# Substitutions in an antibody Fv against human PPT2

The target was human lysosomal thioesterase PPT2: SYKPVIVVHGLFDSSYSFRHLLEYINETHPGTVVTVLDLFDGRESLRPLWEQVQGFREAVVPIMAKAPQGVHLICYSQGGLVCRALLSVMDDHNVDSFISLSSPQMGQYGDTDYLKWLFPTSMRSNLYRICYSPWGQEFSICNYWHDPHHDDLYLNASSFLALINGERDHPNATVWRKNFLRVGHLVLIGGPDDGVITPWQSSFFGFYDANETVLEMEEQLVYLRDSFGLKTLLARGAIVRCPMAGISHTAWHSNRTLYETCIEPWLS

The starting Fv, numbered sequentially along each chain (H: heavy, L: light; target residues have no prefix), was: VH: QVQLVQSGAEVKKPGSSVKVSCKASGGTFSSYAISWVRQAPGQGLEYLGYIIPIFGTANYNEKFKGRVTITADKSTSTAYMELSSLRSEDTAVYYCARVGYDSYGYEPFDYWGQGTMVTVSS VL: DVVMTQSPLSLPVTLGQPASISCRSSQSLVYTDGNTYLYWFQQRPGQSPRRLIYKVSNRDSGVPDRFSGSGSGTDFTLKISRVEAEDVGVYYCMQGTHWPYTFGQGTKLEIK

The predicted pose of the binder on its target:
Amino acid sequence: SYKPVIVVHGLFDSSYSFRHLLEYINETHPGTVVTVLDLFDGRESLRPLWEQVQGFREAVVPIMAKAPQGVHLICYSQGGLVCRALLSVMDDHNVDSFISLSSPQMGQYGDTDYLKWLFPTSMRSNLYRICYSPWGQEFSICNYWHDPHHDDLYLNASSFLALINGERDHPNATVWRKNFLRVGHLVLIGGPDDGVITPWQSSFFGFYDANETVLEMEEQLVYLRDSFGLKTLLARGAIVRCPMAGISHTAWHSNRTLYETCIEPWLS
Amino acid sequence: QVQLVQSGAEVKKPGSSVKVSCKASGGTFSSYAISWVRQAPGQGLEYLGYIIPIFGTANYNEKFKGRVTITADKSTSTAYMELSSLRSEDTAVYYCARVGYDSYGYEPFDYWGQGTMVTVSS
Amino acid sequence: DVVMTQSPLSLPVTLGQPASISCRSSQSLVYTDGNTYLYWFQQRPGQSPRRLIYKVSNRDSGVPDRFSGSGSGTDFTLKISRVEAEDVGVYYCMQGTHWPYTFGQGTKLEIK
């Protein structure tokens, strides 16, 4: 029998978005228990990410307790950040595959077509003024906004991303790294045609330097310092990179070829 | 300069609702946070919540969640606070106040509206 | 919620004399960015509040230099070096570090 699967949705999202993913899992892994967590739906996904982590933690504990052999996480978009923080704060998680489905793991610096209904004018060069304050950090988008032209403000004001990346000193950083390293596999999924995650390489722990040139995961300080375990995981052969072109942000969980190529092999 | 002009005084019956407006001029409205603060007669200041209009959503003091709704209309540069199920203890002056920003982030309450007296009586 | 406690609540002062208002928070007001989001407001009789001091010690434009703020962590002070008749009113501290943001009870300054 297959390990249970837990699904965590993204910004302005709900459990309904994953109906096709559920169909694919049922076809290839019949009998698998899949739980799509129905928390922080729609506008509630703008709540602070630490609040979301706490709520999702409470929901996953009984599922993990019933599955001592382990579980898998599939975490979409903003949900991938929630999941990574979850794996860091839980010293008793039993996650085998953490599948990060087009998540802004190194942050977001873009006002794309998908987000224009939220930001009716381009704000990416000015959003740091809102986000790097206590008032802004009360909204999830600001918790992972990463302006490469104001890195000093990011490092000092981020209440979430800079902490879970180990970019700012934190008394729990050693424990968080230890907990995260208990994951069996880290499966990174994303692609150049996503249209929302900016840069799209954020899904693979890449990000802009000050000139907006993308530096890959292995060029990032957090990797080189092994701040939360990326270098260790790569050395173990536990990181799987699965880029796929031609998929828009809202289609990652409803594309059969993506599922068969990047997700299905990791649902043991 | 930034100016916040509020709607006029209201007299309301218990159980009804009131909606107070706050029209901003000057600056870039979409980049403000607009806060709502009230002051009962002879009492101190109490924070109800705030909205960042660019995000289109508000952050509420839990004490008032369920009764207060804070919205913004970017096209008219106007924020609104609606308080439902009014009680006599909701009698207060209701202020809007801007949280503006400089190069390094938001600064609270650099400008206040003139206040709107809401009286709840039978 | 962070409780902000002001002392004294009533402050009668002779014209020309100094005044000092204390504000204490139930938690540290130092934010992750190193800033301390502690503010002072003045409300003259019949008027809206007016910001005097932002981030502990920074005087707003147009605020006389006889007003000063100081403090750190959980303990903060507003001082008026020489009280003038126009200083009559209620003074509030406010914290903006921990949501929900909260005000002190107010200190009523009067000329005796």
């Amino acid at each position: 029998s297959y390990k249970p699967v837990i699904v965590v949705h993204g910004l302005f999202d709900s459990s309904y978005s994953f109906r096709h993913l559920l169909e694919y899992i049922n076809e290839t892994h019949p009998g698998t228990v899949v739980t799509v967590l129905d928390l922080f739906d729609g506008r509630e996904s703008l709540r602070p990410l630490w609040e979301q982590v706490q709520g999702f933690r409470e929901a996953v504990v009984p599922i993990m307790a019933k599955a001592p052999q382990g579980v898998h996480l599939i975490c979409y978009s903003q949900g991938g950040l929630v999941c990574r923080a979850l794996l860091s704060v839980m010293d008793d998680h039993n996650v085998d595959s953490f599948i990060s489905l087009s998540s802004p793991q190194m942050g977001q610096y873009g006002d794309t077509d998908y987000l224009k209904w939220l930001f009716p004018t381009s704000m990416r060069s000015n959003l740091y003024r809102i986000c790097y304050s206590p008032w802004g950090q009360e909204f999830s988008i600001c918790n992972y906004w990463h302006d490469p032209h104001h890195d000093d403000l990011y490092l000092n004001a981020s209440s979430f991303l800079a902490l879970i990346n180990g970019e700012r000193d934190h008394p729990n950083a050693t424990v968080w790294r230890k907990n995260f390293l208990r994951v069996g596999h880290l499966v990174l999924i994303g692609g150049p045609d996503d249209g929302v995650i900016t840069p799209w390489q954020s899904s693979f722990f890449g990000f802009y330097d000050a000139n907006e040139t993308v530096l890959e995961m292995e060029e990032q300080l957090v990797y080189l310092r092994d701040s939360f375990g990326l270098k260790t995981l790569l050395a173990r052969g536990a990181i799987v990179r699965c880029p796929m072109a031609g998929i828009s942000h809202t289609a990652w969980h409803s594309n059969r070829t993506l599922y068969e190529t990047c997700i299905e092999p990791w649902l043991s | 300069q930034v100016q916040l002009v509020q709607s006029g005084a209201e007299v309301k019956k218990p159980g009804s609702s009131v909606k107070v407006s706050c029209k901003a001029s000057g600056g870039t409205f979409s980049s403000y946070a607009i806060s709502w603060v009230r002051q009962a007669p002879g009492q101190g200041l109490e924070y109800l919540g705030y909205i960042i209009p660019i995000f289109g959503t508000a952050n509420y003091n839990e004490k008032f969640k369920g009764r207060v709704t804070i919205t913004a209309d970017k096209s008219t540069s106007t924020a609104y606070m609606e308080l439902s199920s009014l009680r006599s203890e909701d009698t207060a002056v209701y202020y809007c106040a801007r949280v503006g920003y400089d190069s390094y982030g938001y600064e609270p309450f650099d400008y206040w509206g003139q206040g709107t007296m809401v009286t709840v009586s039978s | 919620d962070v409780v902000m406690t002001q002392s004294p609540l009533s402050l009668p002062v002779t014209l020309g004399q100094p005044a000092s208002i204390s504000c204490r928070s139930s938690q540290s007001l130092v934010y992750t960015d190193g800033n301390t989001y502690l503010y002072w407001f003045q409300q003259r009789p019949g008027q809206s509040p007016r910001r005097l001091i932002y981030k502990v010690s920074n005087r707003d434009s147009g605020v006389p230099d006889r007003f000063s703020g100081s403090g750190s962590g959980t303990d903060f002070t507003l001082k008026i070096s020489r009280v003038e008749a126009e200083d009559v009113g209620v003074y509030y501290c406010m914290q903006g570090t921990h949501w929900p943001y909260t005000f002190g009870q107010g200190t009523k300054l009067e000329i005796k």

All structures and outcomes here were computed from predicted models of the interface, and none was measured.

## Variant 1: L:T32→S + L:H98→E

L:T32, in CDR-L1, only grazed N156, A157 and R168, while L:H98, in CDR-L3, had no consistent target contact. The variant scored level with the starting design and was not kept. Serine brushed the same residues and glutamate found no partner, suggesting that neither the lost methyl group nor the added charge mattered much.

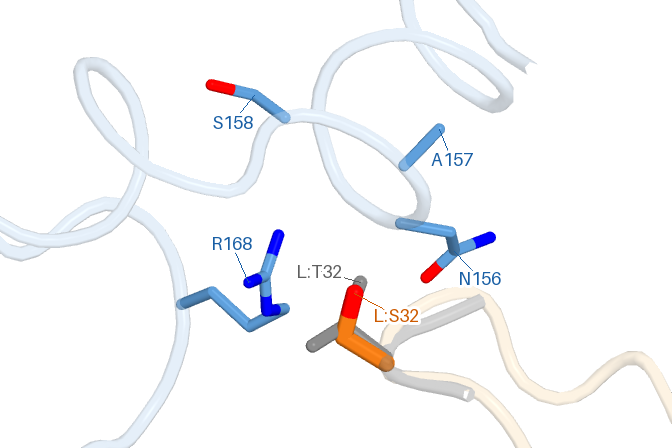
L:T32→S is shown near N156, A157 and R168, with the old side chain gray, the new one orange and target residues blue. In every panel, a dashed line is a polar contact in that particular model; the text follows the consensus of the predictions, so the two can differ.

## Variant 2: H:V99→G

H:V99, in CDR-H3, rested against W135. With glycine there, the modelled interaction got stronger, and this became the best design so far. Glycine made no lasting contact, so the contacts alone do not explain the gain. Removing a branched side chain may have given the bulky W135 more room or let the loop settle differently.

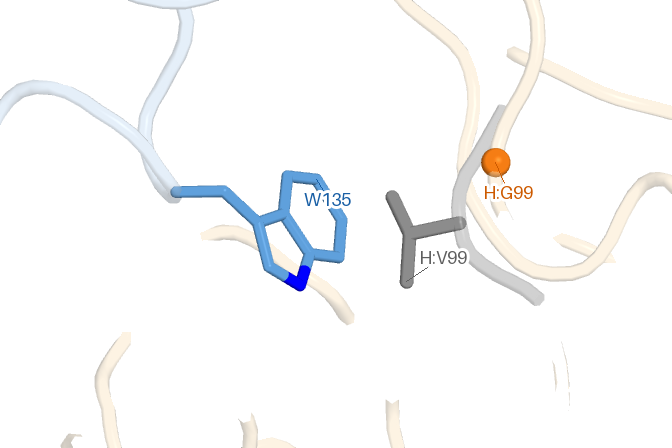
H:V99→G is shown beside W135.

## Variant 3: H:S31→H + H:G99→V + L:T32→S

H:S31, in CDR-H1, lay against M123, H:G99 had no steady partner, and L:T32 skimmed the N156 patch. This combination scored below variant 2 and was dropped.

Histidine kept the M123 contact, valine returned to W135, and serine hydrogen-bonded to the N156 backbone. Elsewhere, H:F55 reached I130 and L:Y101 bonded to the W135 backbone. Added contacts therefore did not guarantee a better prediction. The restored valine was the likeliest cause, since it undid the previous improvement.

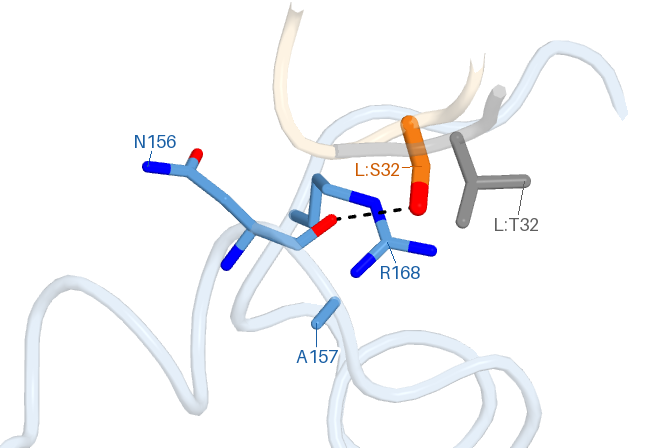
L:T32→S is shown with N156, A157 and R168.

## Variant 4: H:Y106→L

H:Y106, in CDR-H3, lay across I130, S133 and W135. Leucine was predicted to be damaging, and variant 2 stayed in place. A backbone-to-backbone hydrogen bond with R129 replaced the tyrosine's packing. CDR-H2 gained some contacts, but H:I52 lost I130 and L:Y101 lost its bond to P134. The smaller aliphatic side chain probably could not cover the surface spanned by the ring.

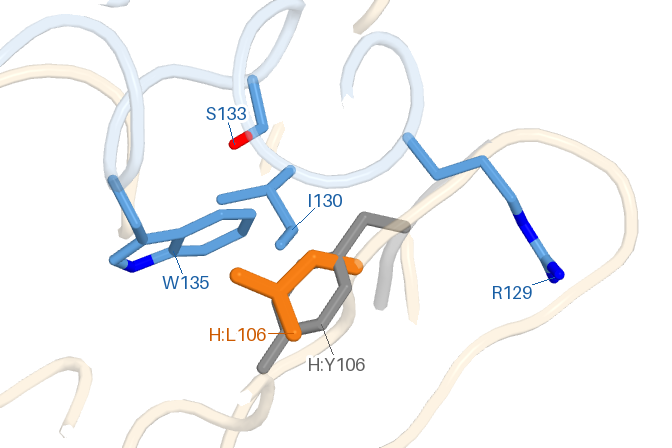
H:Y106→L is shown among R129, I130, S133 and W135.

## Variant 5: H:G99→V + L:T32→S + L:W99→T

L:W99, in CDR-L3, leaned on E138, whereas H:G99 had no regular contact and L:T32 only faint ones around N156. The modelled interaction got much weaker than in variant 2, and the substitutions were discarded.

Threonine scarcely reached E138, and L:Y101 lost its bond to P134. Valine met W135 and serine bonded to N156, as both had in variant 3. The larger drop here points to the loss of tryptophan's broad packing surface, although that substitution was never tested alone.

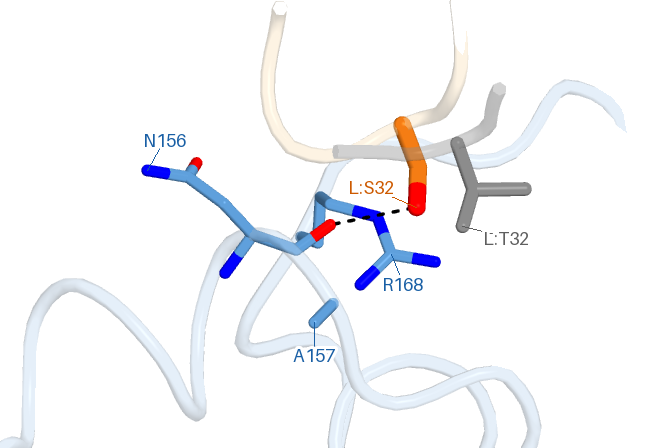
L:T32→S appears beside N156, A157 and R168.

## Variant 6: H:G100→S + L:Y101→F

H:G100, in CDR-H3, had no stable contact. L:Y101, in CDR-L3, touched W135 and hydrogen-bonded to the P134 backbone. The pair was predicted to be tolerated, without displacing variant 2.

Serine gained no partner. Phenylalanine, lacking the hydroxyl, gave up the bond but packed against P134 and W135, while CDR-H2 picked up contacts with R43 and E138. The ring seemed to matter more than its hydroxyl.

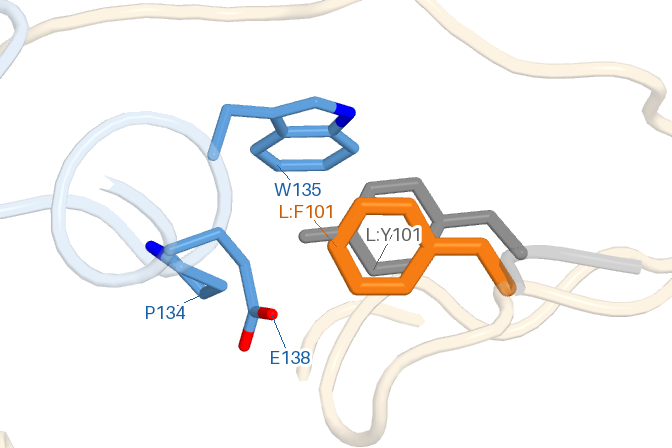
L:Y101→F is shown with P134, W135 and E138.

## Variant 7: H:S31→D + H:Y104→T + L:T32→S

H:S31 contacted M123, H:Y104 in CDR-H3 had no persistent partner, and L:T32 sat at the edge of the N156 patch. The variant was superior to variant 2 by the score and became the best design so far.

Aspartate only brushed M123 and I130, threonine made no steady contact, and serine remained peripheral. H:Y101 gained packing against I130. These modest changes do not readily explain the result. Aspartate may have suited the positive charge of nearby R129, but no single substitution could be credited.

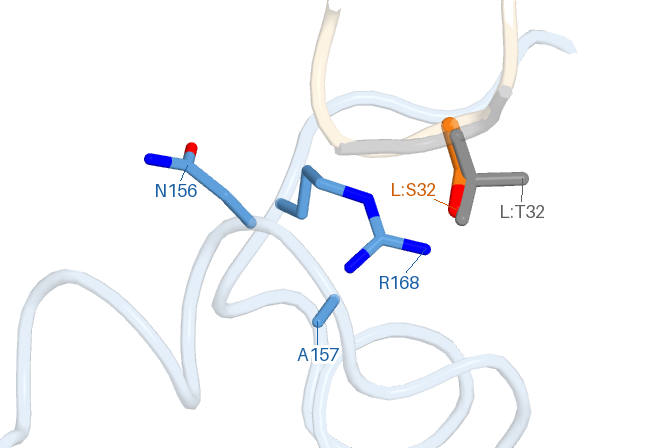
L:T32→S is drawn with N156, A157 and R168.

## Variant 8: H:S30→F + H:N59→R

H:S30, in CDR-H1, lacked a regular contact, while H:N59, in CDR-H2, hydrogen-bonded to R47 and E138. The result scored about the same as variant 7, which was retained.

Phenylalanine settled against F119 and M123. Arginine packed along P48, E138 and F139 and formed salt bridges with E51 and E138, but also approached the positively charged R47. That repulsion, together with contacts lost elsewhere at R43, I130 and A157, may have offset the gains.

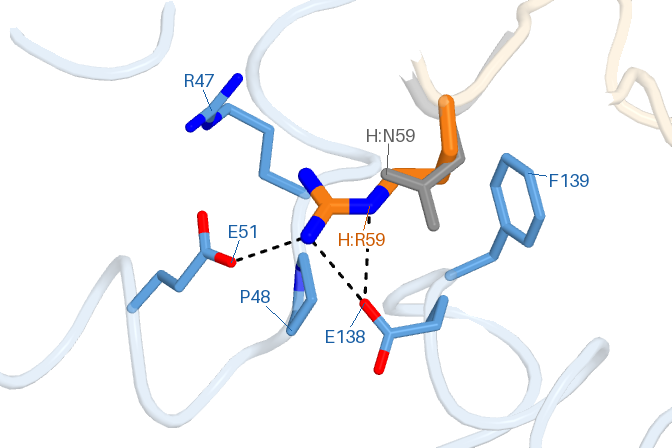
H:N59→R is shown among R47, P48, E51, E138 and F139.

## Variant 9: H:T57→Q + H:N59→R + L:Y101→F

H:T57, in CDR-H2, rested on L46 and F139. H:N59 bonded to R47 and E138, and L:Y101 engaged P134 and W135. The modelled interaction was essentially unchanged, so variant 7 remained the best design so far.

Glutamine kept the packing and added a bond to the R43 backbone. Arginine again formed its salt bridges close to R47, phenylalanine covered P134 and W135, and H:D31 paired with R129. The new polar contacts may only have repaid the cost of stripping water from those groups.

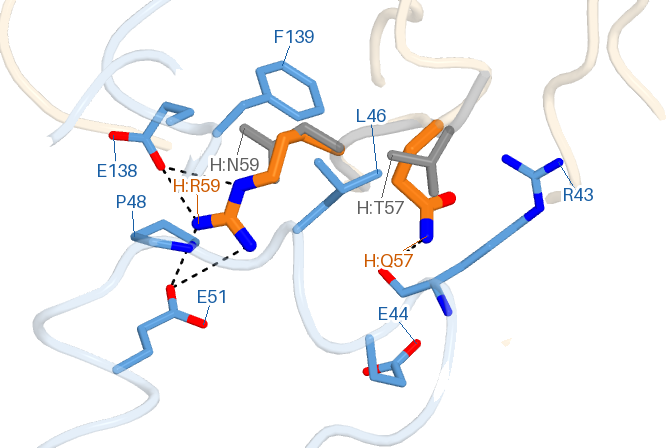
H:N59→R + H:T57→Q is shown with R43, L46, P48, E51, E138 and F139.

## Variant 10: H:T57→Q

Here H:T57, the neighbor of L46 and F139, was changed alone. The variant scored on a par with variant 7 and was not carried forward. Glutamine preserved both contacts, this time without the R43 bond, while contacts elsewhere came and went. Either side chain apparently supplied enough nonpolar surface for this patch.

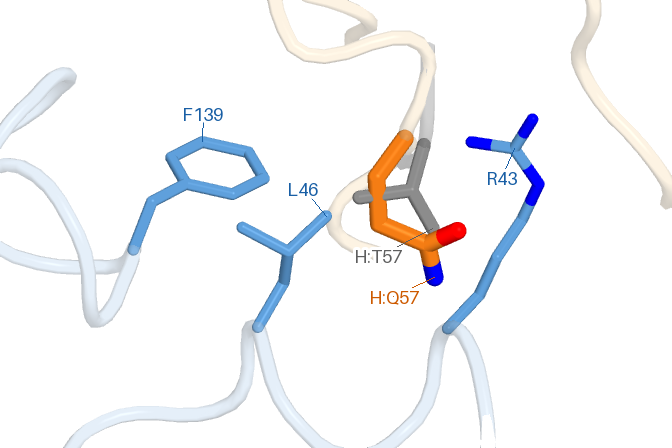
H:T57→Q is shown beside R43, L46 and F139.

## Variant 11: H:D31→S + H:T104→Y

H:D31 lightly touched M123 and I130, and H:T104 had no steady partner. Restoring their starting residues gave a design inferior to variant 7 by the score, and it was set aside.

Serine made the same faint contacts, and tyrosine just reached L153. Because L:S32 was still present, the gain in variant 7 appeared to depend on one or both heavy-chain substitutions. The contacts did not reveal which.

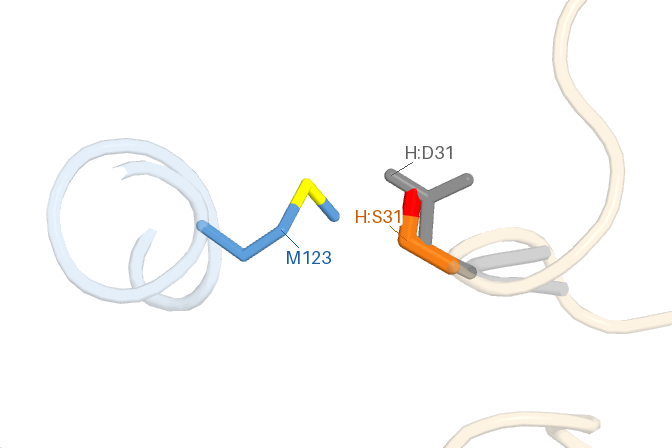
H:D31→S is shown next to M123.

## Variant 12: H:N59→R + L:H98→T + L:Y101→F

H:N59 bonded to R47 and E138, L:H98 had no consistent contact, and L:Y101 bonded to P134 while touching W135. This variant scored slightly above variant 7 and became the best design so far.

Arginine bridged E51 and E138 despite nearby R47, phenylalanine lay against P134 and W135, and threonine found no partner. L:M94 also reached W135, and L:S32 bonded to the N156 backbone. The same arginine and phenylalanine had brought no net gain in variant 9, so the small advantage could be assigned only to the combination.

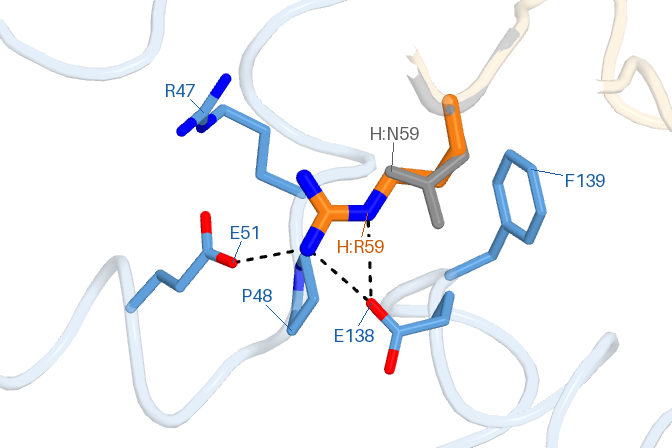
H:N59→R is drawn with R47, P48, E51, E138 and F139.

## Variant 13: H:T57→A + H:E62→Q + H:G100→S

H:T57 now touched R43 as well as L46 and F139. Neither the framework residue H:E62 nor H:G100 steadily engaged the target. The substitutions were predicted to be tolerated but no improvement on variant 12, which was kept.

Alanine retained L46 and F139 but lost R43, the other new residues made no lasting contacts, and H:Y106 slipped off S133. Even a methyl group seemed sufficient at H:57.

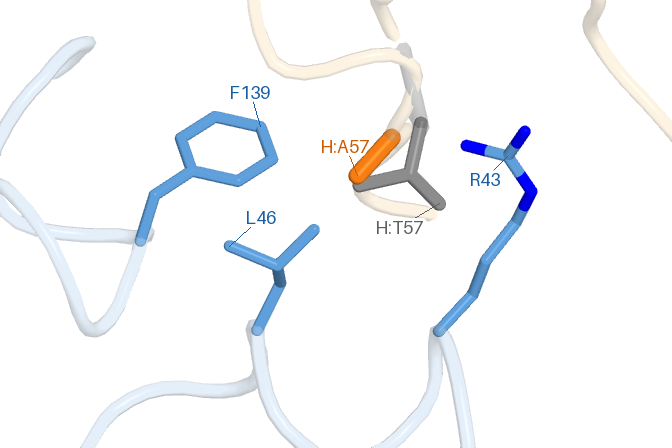
H:T57→A is shown with R43, L46 and F139.

## Variant 14: H:S30→F + H:G100→S + L:T98→K

H:S30 now lay against F119, while H:G100 and L:T98 had no regular partners. The modelled interaction held steady, leaving variant 12 in place. Phenylalanine touched F119 as serine had, the other new residues stayed unengaged, and H:Y106 again lost S133. As in variant 8, a larger hydrophobic residue at H:30 brought no evident benefit.

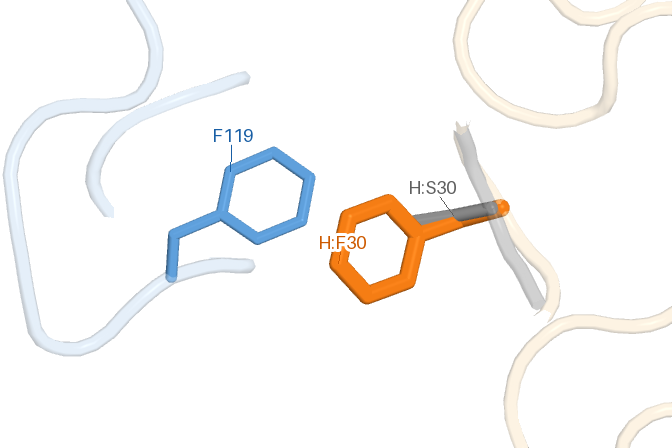
H:S30→F is shown beside F119.

## The final design

Variant 12 was the best overall, scoring far above the start with a confidently predicted interface. It carried H:S31→D + H:N59→R + H:V99→G + H:Y104→T + L:T32→S + L:H98→T + L:Y101→F.

Its sequence was: VH: QVQLVQSGAEVKKPGSSVKVSCKASGGTFSDYAISWVRQAPGQGLEYLGYIIPIFGTARYNEKFKGRVTITADKSTSTAYMELSSLRSEDTAVYYCARGGYDSTGYEPFDYWGQGTMVTVSS VL: DVVMTQSPLSLPVTLGQPASISCRSSQSLVYSDGNTYLYWFQQRPGQSPRRLIYKVSNRDSGVPDRFSGSGSGTDFTLKISRVEAEDVGVYYCMQGTTWPFTFGQGTKLEIK

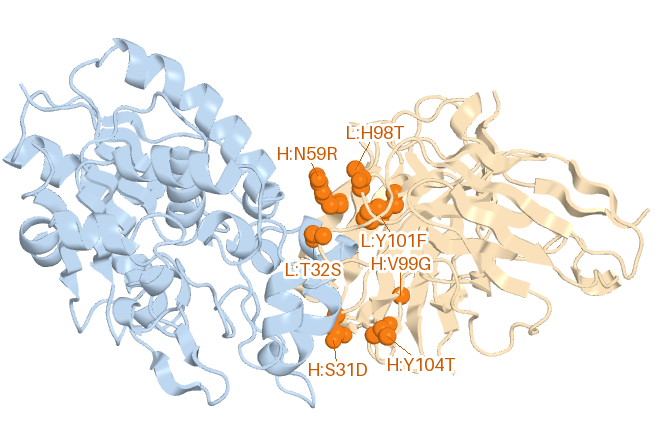
The whole final complex is shown with PPT2 pale blue, the Fv pale orange and side chains that differ from the start as orange spheres.

## What PPT2 wants from a binder

The predictions favored an aromatic-rich surround for P134 and W135, including H:Y50, H:Y106, L:Y31, L:Y37, L:Y39 and either tyrosine or phenylalanine at L:101, with L:W99 against E138. Alongside it, the hydrophobic H:I52, H:I54 and H:F55 covered F119, M123, L127, I130 and F139, although these binder positions were never varied.

The clearest preference was for glycine over valine at H:99. Aspartate at H:31 and threonine at H:104 were favored as a pair, with aspartate bridging to R129 in the final model. Arginine at H:59 complemented E51 and E138 but sat near R47, and it accompanied a slight gain in only one combination. H:30, H:57, H:62, H:100, L:32 and L:98 appeared permissive toward the residues tried.

The predictions argued against restoring valine at H:99, trading the H:Y106 ring for leucine and, less certainly, shrinking L:W99. Overall, they favored keeping broad aromatic contacts and leaving room beside W135, while extra hydrogen bonds and salt bridges were no reliable sign of improvement.